The target is the alpha subunit of protocatechuate 3,4-dioxygenase from Actinomycetota: MTLTPSQTIGPFFGHALPYSAGPYLVGADDPAGWWLRGRVCDGAGEPVPDALIEIWQADPAGRLDHSAGFRGFGRCPTDEAGDFALHTVKPGPVVGADGLRHAPYLAVTLFARGLLRHLYTRVYFPDEPAANAADPLLNQLPEPQRATLLARQTEDGYAFDIRLQGEHETVFFTS

The starting design is a 64-residue minibinder: QLKDDLKKRLEKIKKKKFKSIDEALDYAYEYGYELVEKYNLNDEQTYEVLRILATKIYQKILSQ

Predicted structure:
């Protein structure tokens, strides 16, 4: 009797997620909706095409109780160029367990082939300078590291590039 | 069975203290992907399980 070896693929299914609604935290026709776009690059500046970006956020009023229909979660794989896109709305600020007001942010989780575990980071918004200046997590970081967490404003939303290694490496938060 | 396992994990998250959001997300995603494998979830089910767990984690972190 001959057993056929099982082939194990990683926890992520490369190119496109079969669930086409995954990138949409709000519907494509939501008038408040905009696109978060970005590229994942490795330490050599090369695209990472088999990554998966997941985001979580509060609703526009800063609420975390999404039972009323705001889903607050989206997922998008990177394409062959390392690009991803998610359609959402800007979250409101939230008072954290530390009692401090956090600036509007997206919680980002990154999975990629070759990573031993997922990476966690945050996206902050460039058009919230007062809130960002008061943010308790950003205030723990030197200014060059803070800059890696700040999105750029674009014509149809925001851009946020993720760099896995190197001098301008995105800050990742580990436990 | 899936609903029961998910409910048990949500109750554990409710009672647990986390030192950081990264620790809490690790906890939720590790268990979420265990459920994906155990029940051979399709992509829509995977999305919903991860969304539910992530929601609970953020609610927990911001309330503790």
């Amino acid at each position: 009797m001959t057993l056929t070896p099982s082939q194990t693929i990683g926890p992520f299914f490369g190119h496109a997620l079969p669930y086409s609604a995954g990138p949409y935290l709000v519907g494509a026709d939501d008038p408040a909706g905009w696109w978060l776009r970005g590229r994942v690059c490795d330490g050599a500046g090369e695209p990472v095409p088999d990554a998966l970006i997941e985001i979580w956020q509060a609703d526009p009023a800063g609420r975390l109780d999404h039972s009323a229909g705001f889903r607050g979660f989206g997922r998008c794989p990177t394409d062959e160029a390392g690009d991803f896109a998610l359609h959402t709305v800007k979250p409101g600020p939230v008072v954290g367990a530390d009692g401090l007001r956090h600036a509007p942010y997206l919680a980002v989780t990154l999975f990629a082939r070759g990573l031993l575990r997922h990476l966690y980071t945050r996206v902050y918004f460039p058009d919230e300078p007062a809130a960002n200046a008061a943010d308790p997590l950003l205030n723990q970081l030197p200014e060059p590291q803070r800059a890696t967490l700040l999105a750029r404003q674009t014509e149809d939303g925001y851009a946020f590039d993720i760099r896995l290694q190197g001098e301008h490496e995105t800050v990742f938060f580990t436990s | 069975q899936l609903k029961d396992d998910l409910k048990k994990r949500l109750e554990k998250i409710k009672k647990k203290k986390f030192k950081s959001i990264d620790e809490a997300l690790d906890y939720a995603y590790e268990y979420g992907y265990e459920l994906v494998e155990k029940y051979n979830l399709n992509d829509e089910q995977t999305y919903e399980v991860l969304r539910i767990l992530a929601t609970k984690i953020y609610q927990k972190i911001l309330s503790q």

The site combines aromatic target residues, including Y19, W56, F73 and Y120, with charged ones, including E54, R71, R75 and R117. The binder meets it with helices 2 and 3. Each variant is made from, and compared with, the template, meaning the best design so far. Mutations always refer to the binder. All structures and binding effects are computed rather than measured, and may be mistaken.

What does R51->D do in helix 3?

Prediction: The modelled interaction gets weaker. Binder R51 lies against target R71 and F73, despite sharing a positive charge with R71. Aspartate offers the opposite charge, yet the variant has no reliable pose. Its short side chain may give up packing that matters more than the repulsion.

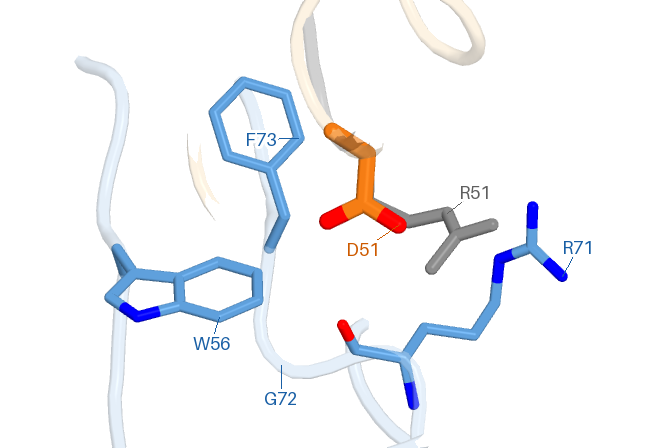
R51->D overlaid on the template pose, with the old side chain gray, the new one orange, and target W56, R71 and F73 blue. Only one of the repeated predictions is pictured each time, with dashes for its possible hydrogen bonds; the description keeps to bonds found in a majority of the models.

How does R51->P compare?

Prediction: It too is disfavored by the calculation. No dependable arrangement replaces the contacts with target R71 and F73. Proline lacks both arginine's reach and a backbone hydrogen-bond donor, so it probably disturbs helix 3 as well.

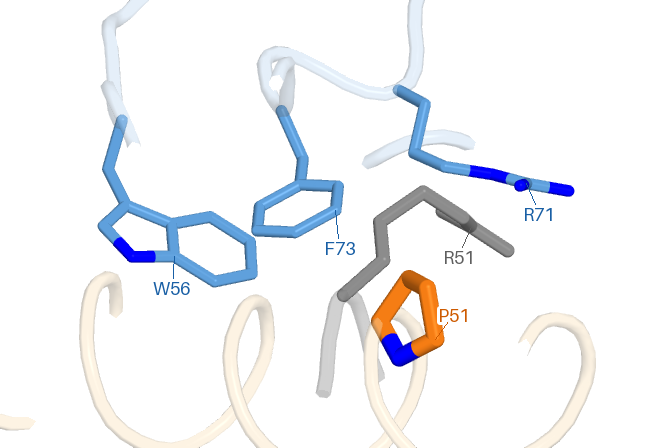
R51->P beside target W56, R71 and F73.

What follows from E44->V/Y58->M?

Prediction: The modelled interface deteriorates. In the template, these helix 3 residues rest against target Y19 and W56, respectively. Both replacements are nonpolar, but the binder's placement becomes uncertain, and either could be responsible.

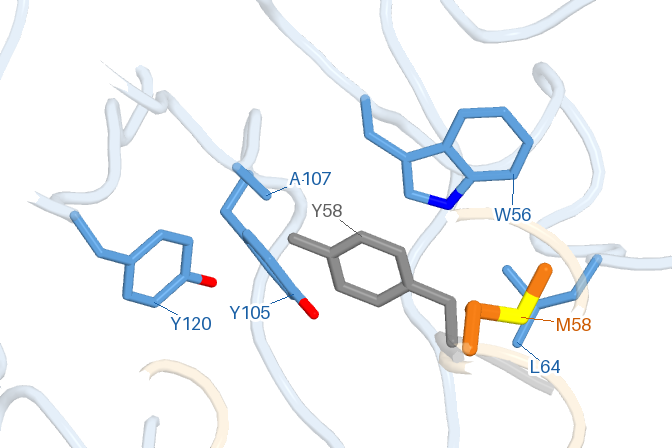
Y58->M overlaid on the template pose near target W56, L64 and Y105.

How does I21->L/E48->L fare?

Prediction: This variant is predicted to bind more weakly. Binder I21, in helix 2, touches target Y120, while binder E48, in helix 3, forms a salt bridge with target R71. The leucines change the first residue's branching and remove the second's charge. No trustworthy pose emerges to suggest which matters.

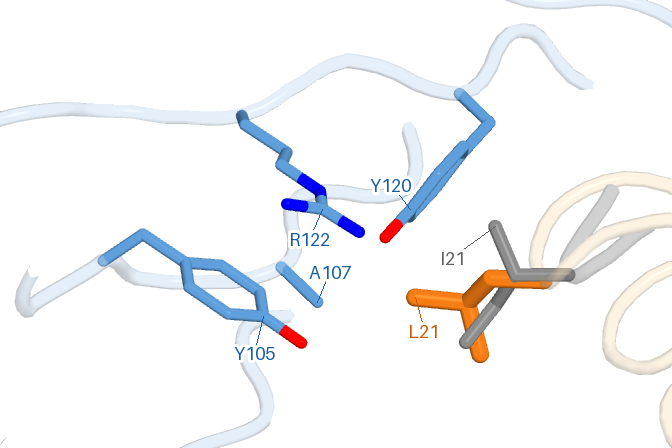
I21->L overlaid on the template pose near target Y105, Y120 and R122.

What happens with Y58->S?

Prediction: Modelled binding is about unchanged. The tyrosine lies against target W56, whereas the small, polar serine hydrogen-bonds to target E54 and touches F111 in a different binder pose. Similar outcomes can thus conceal different interfaces. The starting design remains the template.

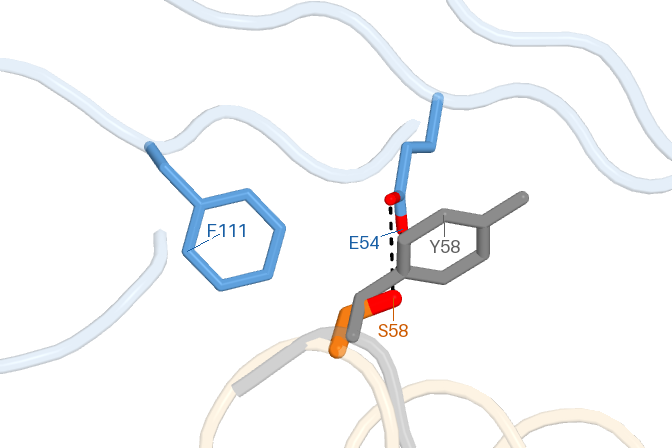
Y58->S near target E54 and F111, with the old binder overlaid on the new pose.

What is the effect of Q59->Y in helix 3?

Prediction: The result is a predicted loss. Binder Q59 touches target L64 and hydrogen-bonds to its backbone. The variant cannot be placed reliably, perhaps because a bulky ring cannot reproduce the geometry of the flexible amide.

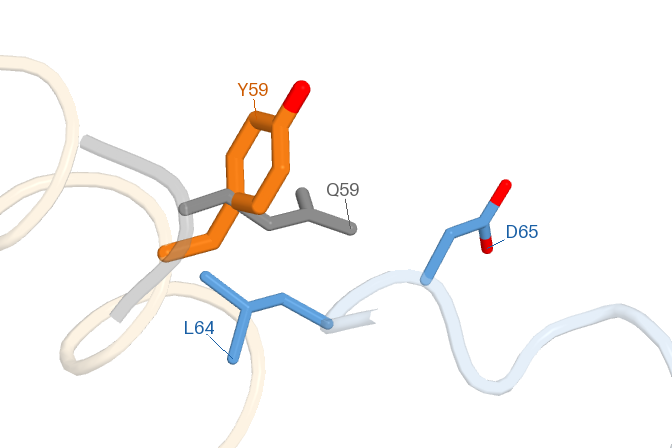
Q59->Y beside target L64 and D65.

How does the interface respond to D26->E in helix 2?

Prediction: The calculation disfavors it. Binder D26 forms a salt bridge with target R117 and a hydrogen bond with target H118. Glutamate keeps the charge but adds a carbon, and the pose becomes uncertain, suggesting that side-chain length matters here.

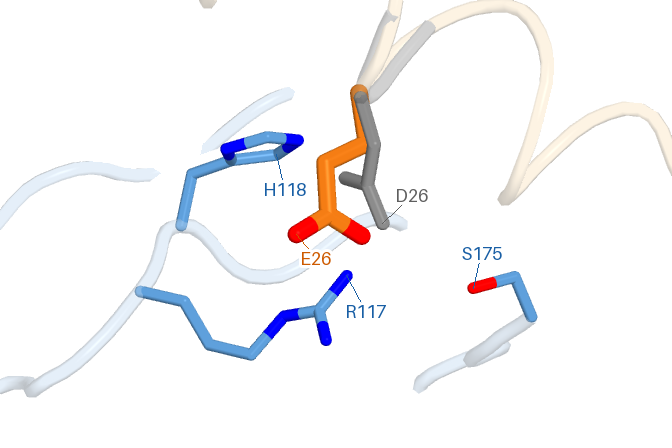
D26->E overlaid on the template pose near target R117, H118 and S175.

What comes of Y29->R/Q59->H?

Prediction: Binding is expected to weaken. Binder Y29, in helix 2, hydrogen-bonds to target E54 and lies against T109 and F111. Arginine might pair with that acid but sacrifices the ring, while histidine may miss glutamine's bond to the target L64 backbone. No convincing pose results, and the two effects remain unseparated.

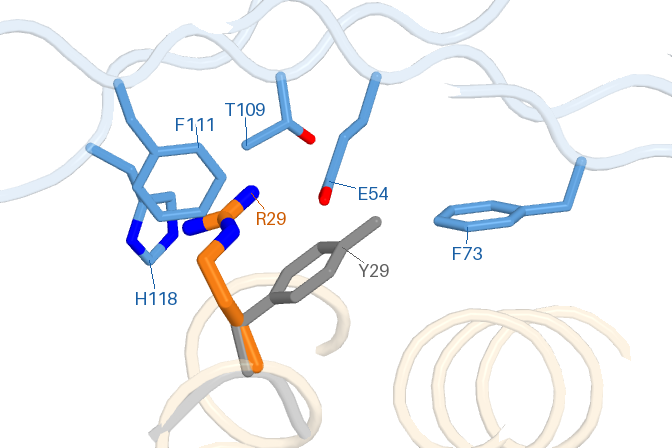
Y29->R overlaid on the template pose near target E54, T109 and F111.

What about D26->N/E44->W?

Prediction: The modelled interaction gets weaker. Neutral asparagine cannot preserve the salt bridge to target R117, and tryptophan adds bulk where glutamate touches target Y19. Either could contribute, but the pose is too uncertain to interpret.

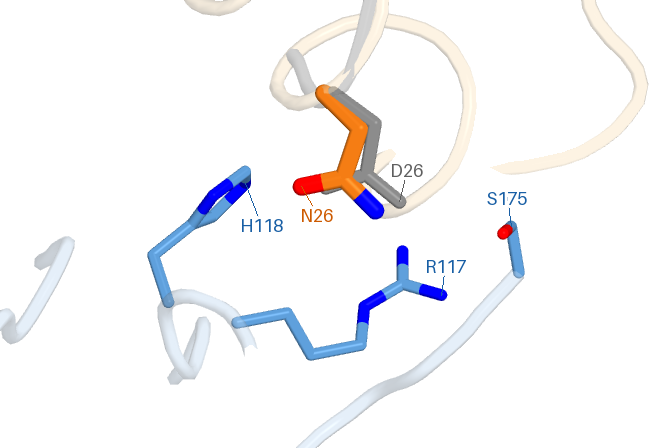
D26->N overlaid on the template pose near target R117, H118 and S175.

How does R51->M/L62->M perform?

Prediction: The pair brings a predicted loss. Binder L62, late in helix 3, sits among target L64, V94 and G96. Methionine makes that side chain more flexible and, at position 51, removes the charge beside target R71. Relieving the repulsion is apparently not enough in this combination, which yields no reliable pose.

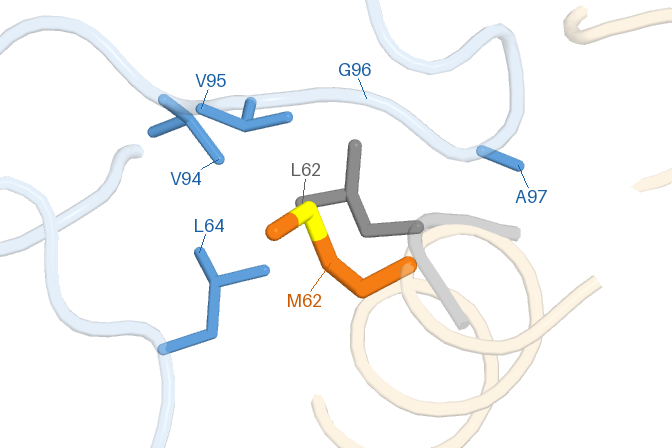
L62->M overlaid on the template pose near target L64, V94 and G96.

What does Y58->H do?

Prediction: The variant is predicted to bind much more tightly. Histidine keeps tyrosine's contact with target W56. Elsewhere, binder D22 gains a salt bridge to target R117, binder D26 trades its hydrogen bond to target H118 for one to Y120, and binder Y33 comes against target H118. The smaller ring may let helix 2 settle better while preserving a contact that serine loses. This variant becomes the template.

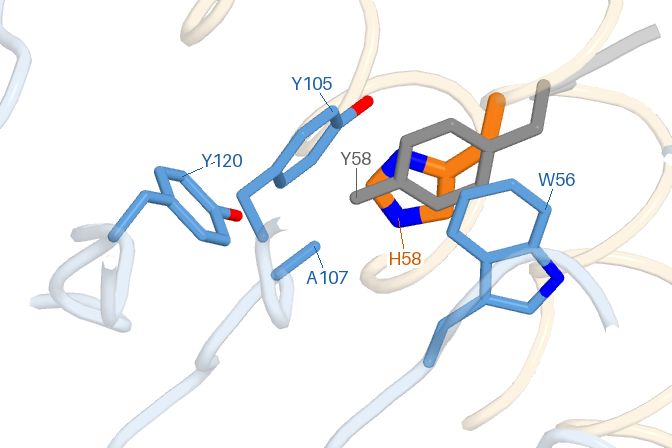
Y58->H beside target W56, Y105, A107 and Y120.

What happens with D22->N/Y33->F, both in helix 2?

Prediction: The calculation finds little difference. Binder N22 stays against target Y120 and F173 through S175, but lacks aspartate's salt bridge to R117 and hydrogen bonds to S175. Binder F33 loses tyrosine's hydrogen bonds to target E54 and R75 and touches F111 instead of H118. Other contacts adjust, including a salt bridge gained between binder E48 and target R71. The template stays.

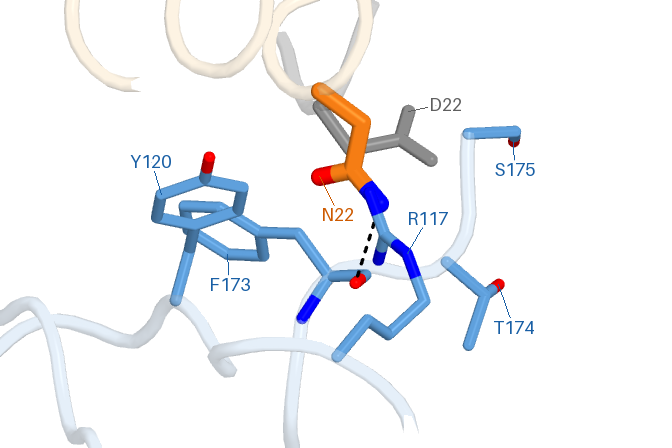
D22->N beside target R117, Y120, F173 and S175.

And Y33->F alone?

Prediction: The modelled interface deteriorates sharply. Without its hydroxyl, the ring cannot hydrogen-bond to target E54 and R75, and it lies against target F12. Binder D26 also switches its hydrogen bond from target Y120 back to H118. The hydroxyl appears important, and the previous variant suggests that binder N22 offsets its loss.

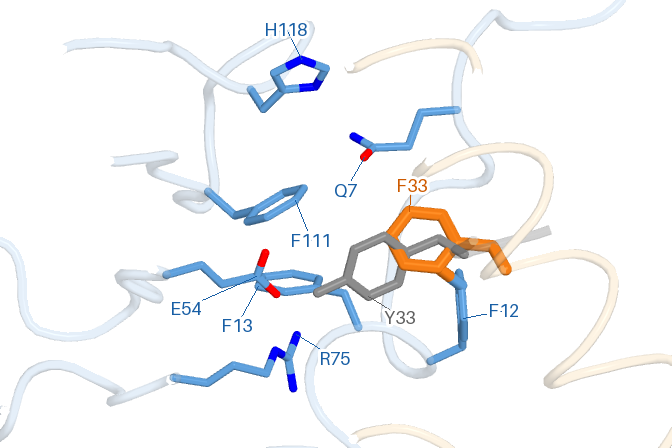
Y33->F among target F12, E54, R75 and H118.

How does Y33->W compare with the template?

Prediction: There is a large predicted loss. Tryptophan makes no consistent target contact, and binder D26 loses its bond to target Y120, although binder Y29 gains contacts with target E54 and F111. More aromatic surface seems a poor substitute for a well-placed hydroxyl.

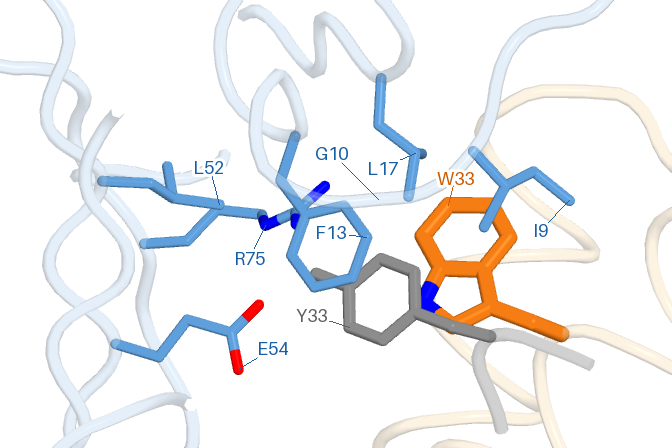
Y33->W among target F13, L52, E54 and R75.

What results from D43->P/H58->Y?

Prediction: The calculation strongly disfavors this pair. In the template, D43 touches target P18 and H58 touches target W56, while the variant has no dependable pose. Restoring tyrosine reverses a large predicted gain and could explain the outcome by itself, so proline's effect early in helix 3 is unknown.

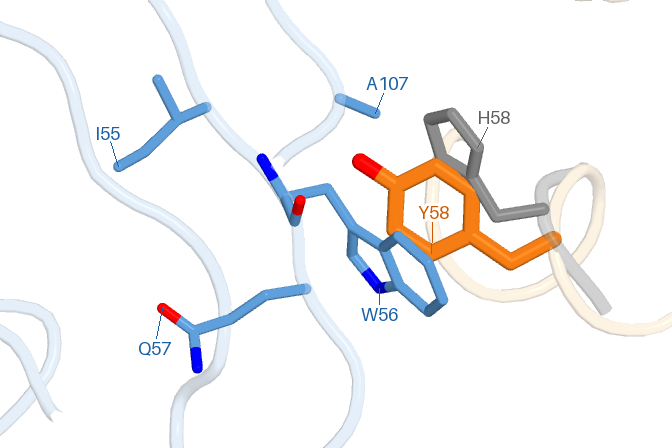
H58->Y overlaid on the template pose near target W56 and A107.

What is the effect of Y33->M?

Prediction: Modelled binding weakens. The pose shifts, with methionine touching target F13 and binder D26 again exchanging target Y120 for H118 as its hydrogen-bond partner. Like phenylalanine and tryptophan, methionine fails to reproduce the bonds to target E54 and R75. The contacts do not explain why it costs less.

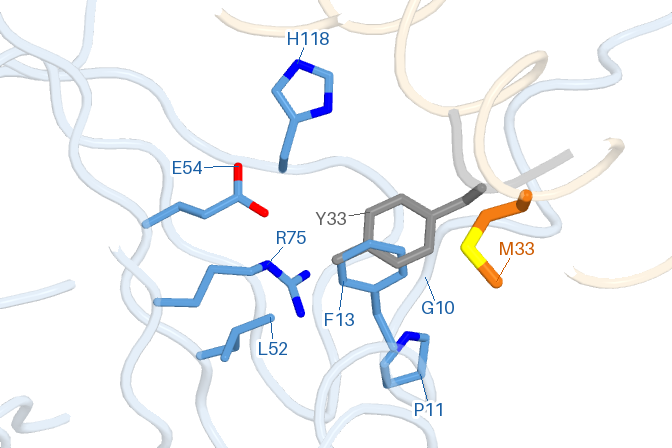
Y33->M among target F13, E54, R75 and H118.

How does L25->K/E34->S fare in helix 2?

Prediction: The modelled interaction gets much weaker. Binder L25 lies against target Y120, whereas binder E34 has no lasting target contact. Putting a charge into a nonpolar contact is a plausible cause, although serine could also destabilize the helix. The variant's placement is too uncertain to say more.

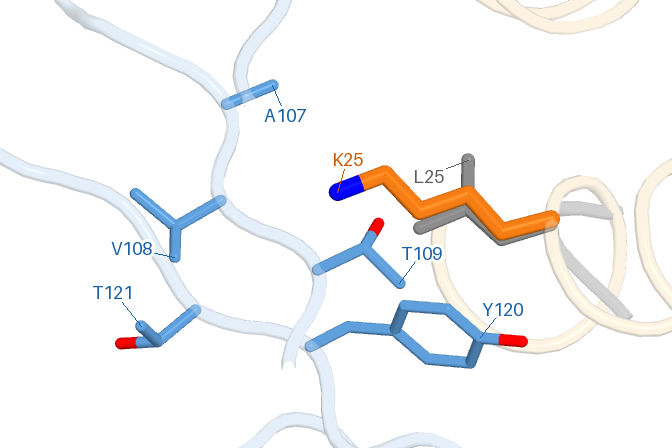
L25->K overlaid on the template pose near target A107, T109 and Y120.

What follows from D22->N/D43->G?

Prediction: The modelled interface improves. Binder N22 gives up the salt bridge to target R117 and the hydrogen bonds to S175, but keeps its packing and bonds to the backbone of target F173. Binder G43 only grazes target L17, P18 and Y19, where aspartate rests against P18. A benefit from asparagine fits its earlier compensation for Y33->F, although glycine may contribute. Both mutations join H58 in the template.

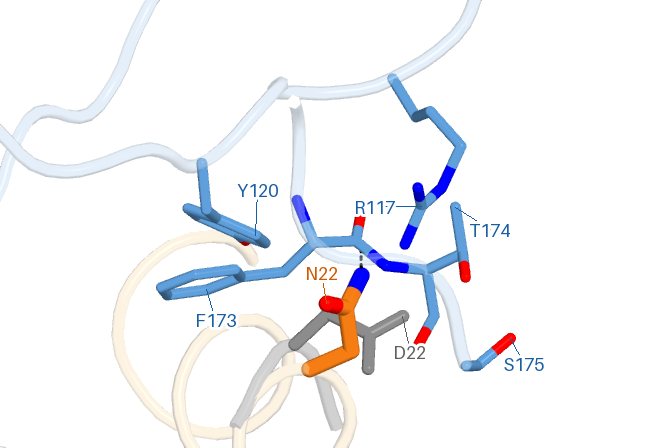
D22->N beside target R117, Y120, F173 and T174.

What does I21->V/N22->D do?

Prediction: The variant is predicted to bind far more weakly. The smaller V21 touches target Y120, where isoleucine touches target F173, and binder D22 regains the salt bridge to target R117. In helix 3, binder L50 and L62 lose contact with target R75 and H102, respectively. The restored charge pair apparently cannot make up for the altered packing, though neither mutation is isolated here. The template stays.

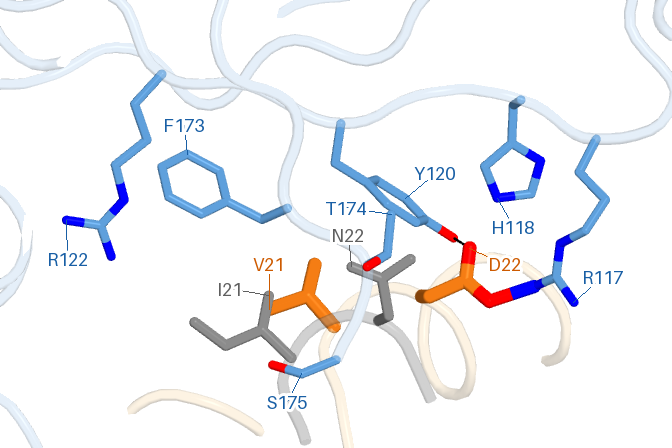
I21->V/N22->D near target R117, Y120, F173 and S175.

The best design overall carries D22->N/D43->G/Y58->H and is predicted to bind much more tightly than the start, with a confidently modelled interface: QLKDDLKKRLEKIKKKKFKSINEALDYAYEYGYELVEKYNLNGEQTYEVLRILATKIHQKILSQ

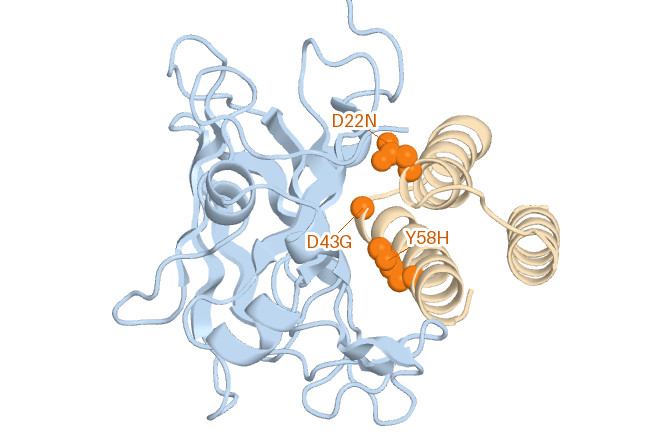
The whole final complex, with the target pale blue, the binder pale orange, and side chains that differ from the start as orange spheres.

For this target, the predictions favor a compact ring, histidine, at binder position 58 against target W56, and a tyrosine at binder position 33 whose hydroxyl reaches target E54 and R75. Single mutations support both choices, as well as a short acid at 26 beside target R117 and glutamine at 59 for the target L64 backbone. Paired mutations point toward a neutral amide at 22 near target F173 and, less directly, nonpolar isoleucine at 21 and leucine at 25 against target F173 and Y120.

Along helix 3, the favored model places binder Y47, L50, R51 and A54 around target F73, and binder L62 against target W56, L64 and H102. Glycine at 43 is compatible with this fit. The predictions argue against aspartate or proline at 51, a longer acid at 26, tyrosine at 59 and replacing tyrosine at 33. They also caution against choosing a side chain for charge alone, since packing and hydrogen-bond geometry appear to matter at least as much here.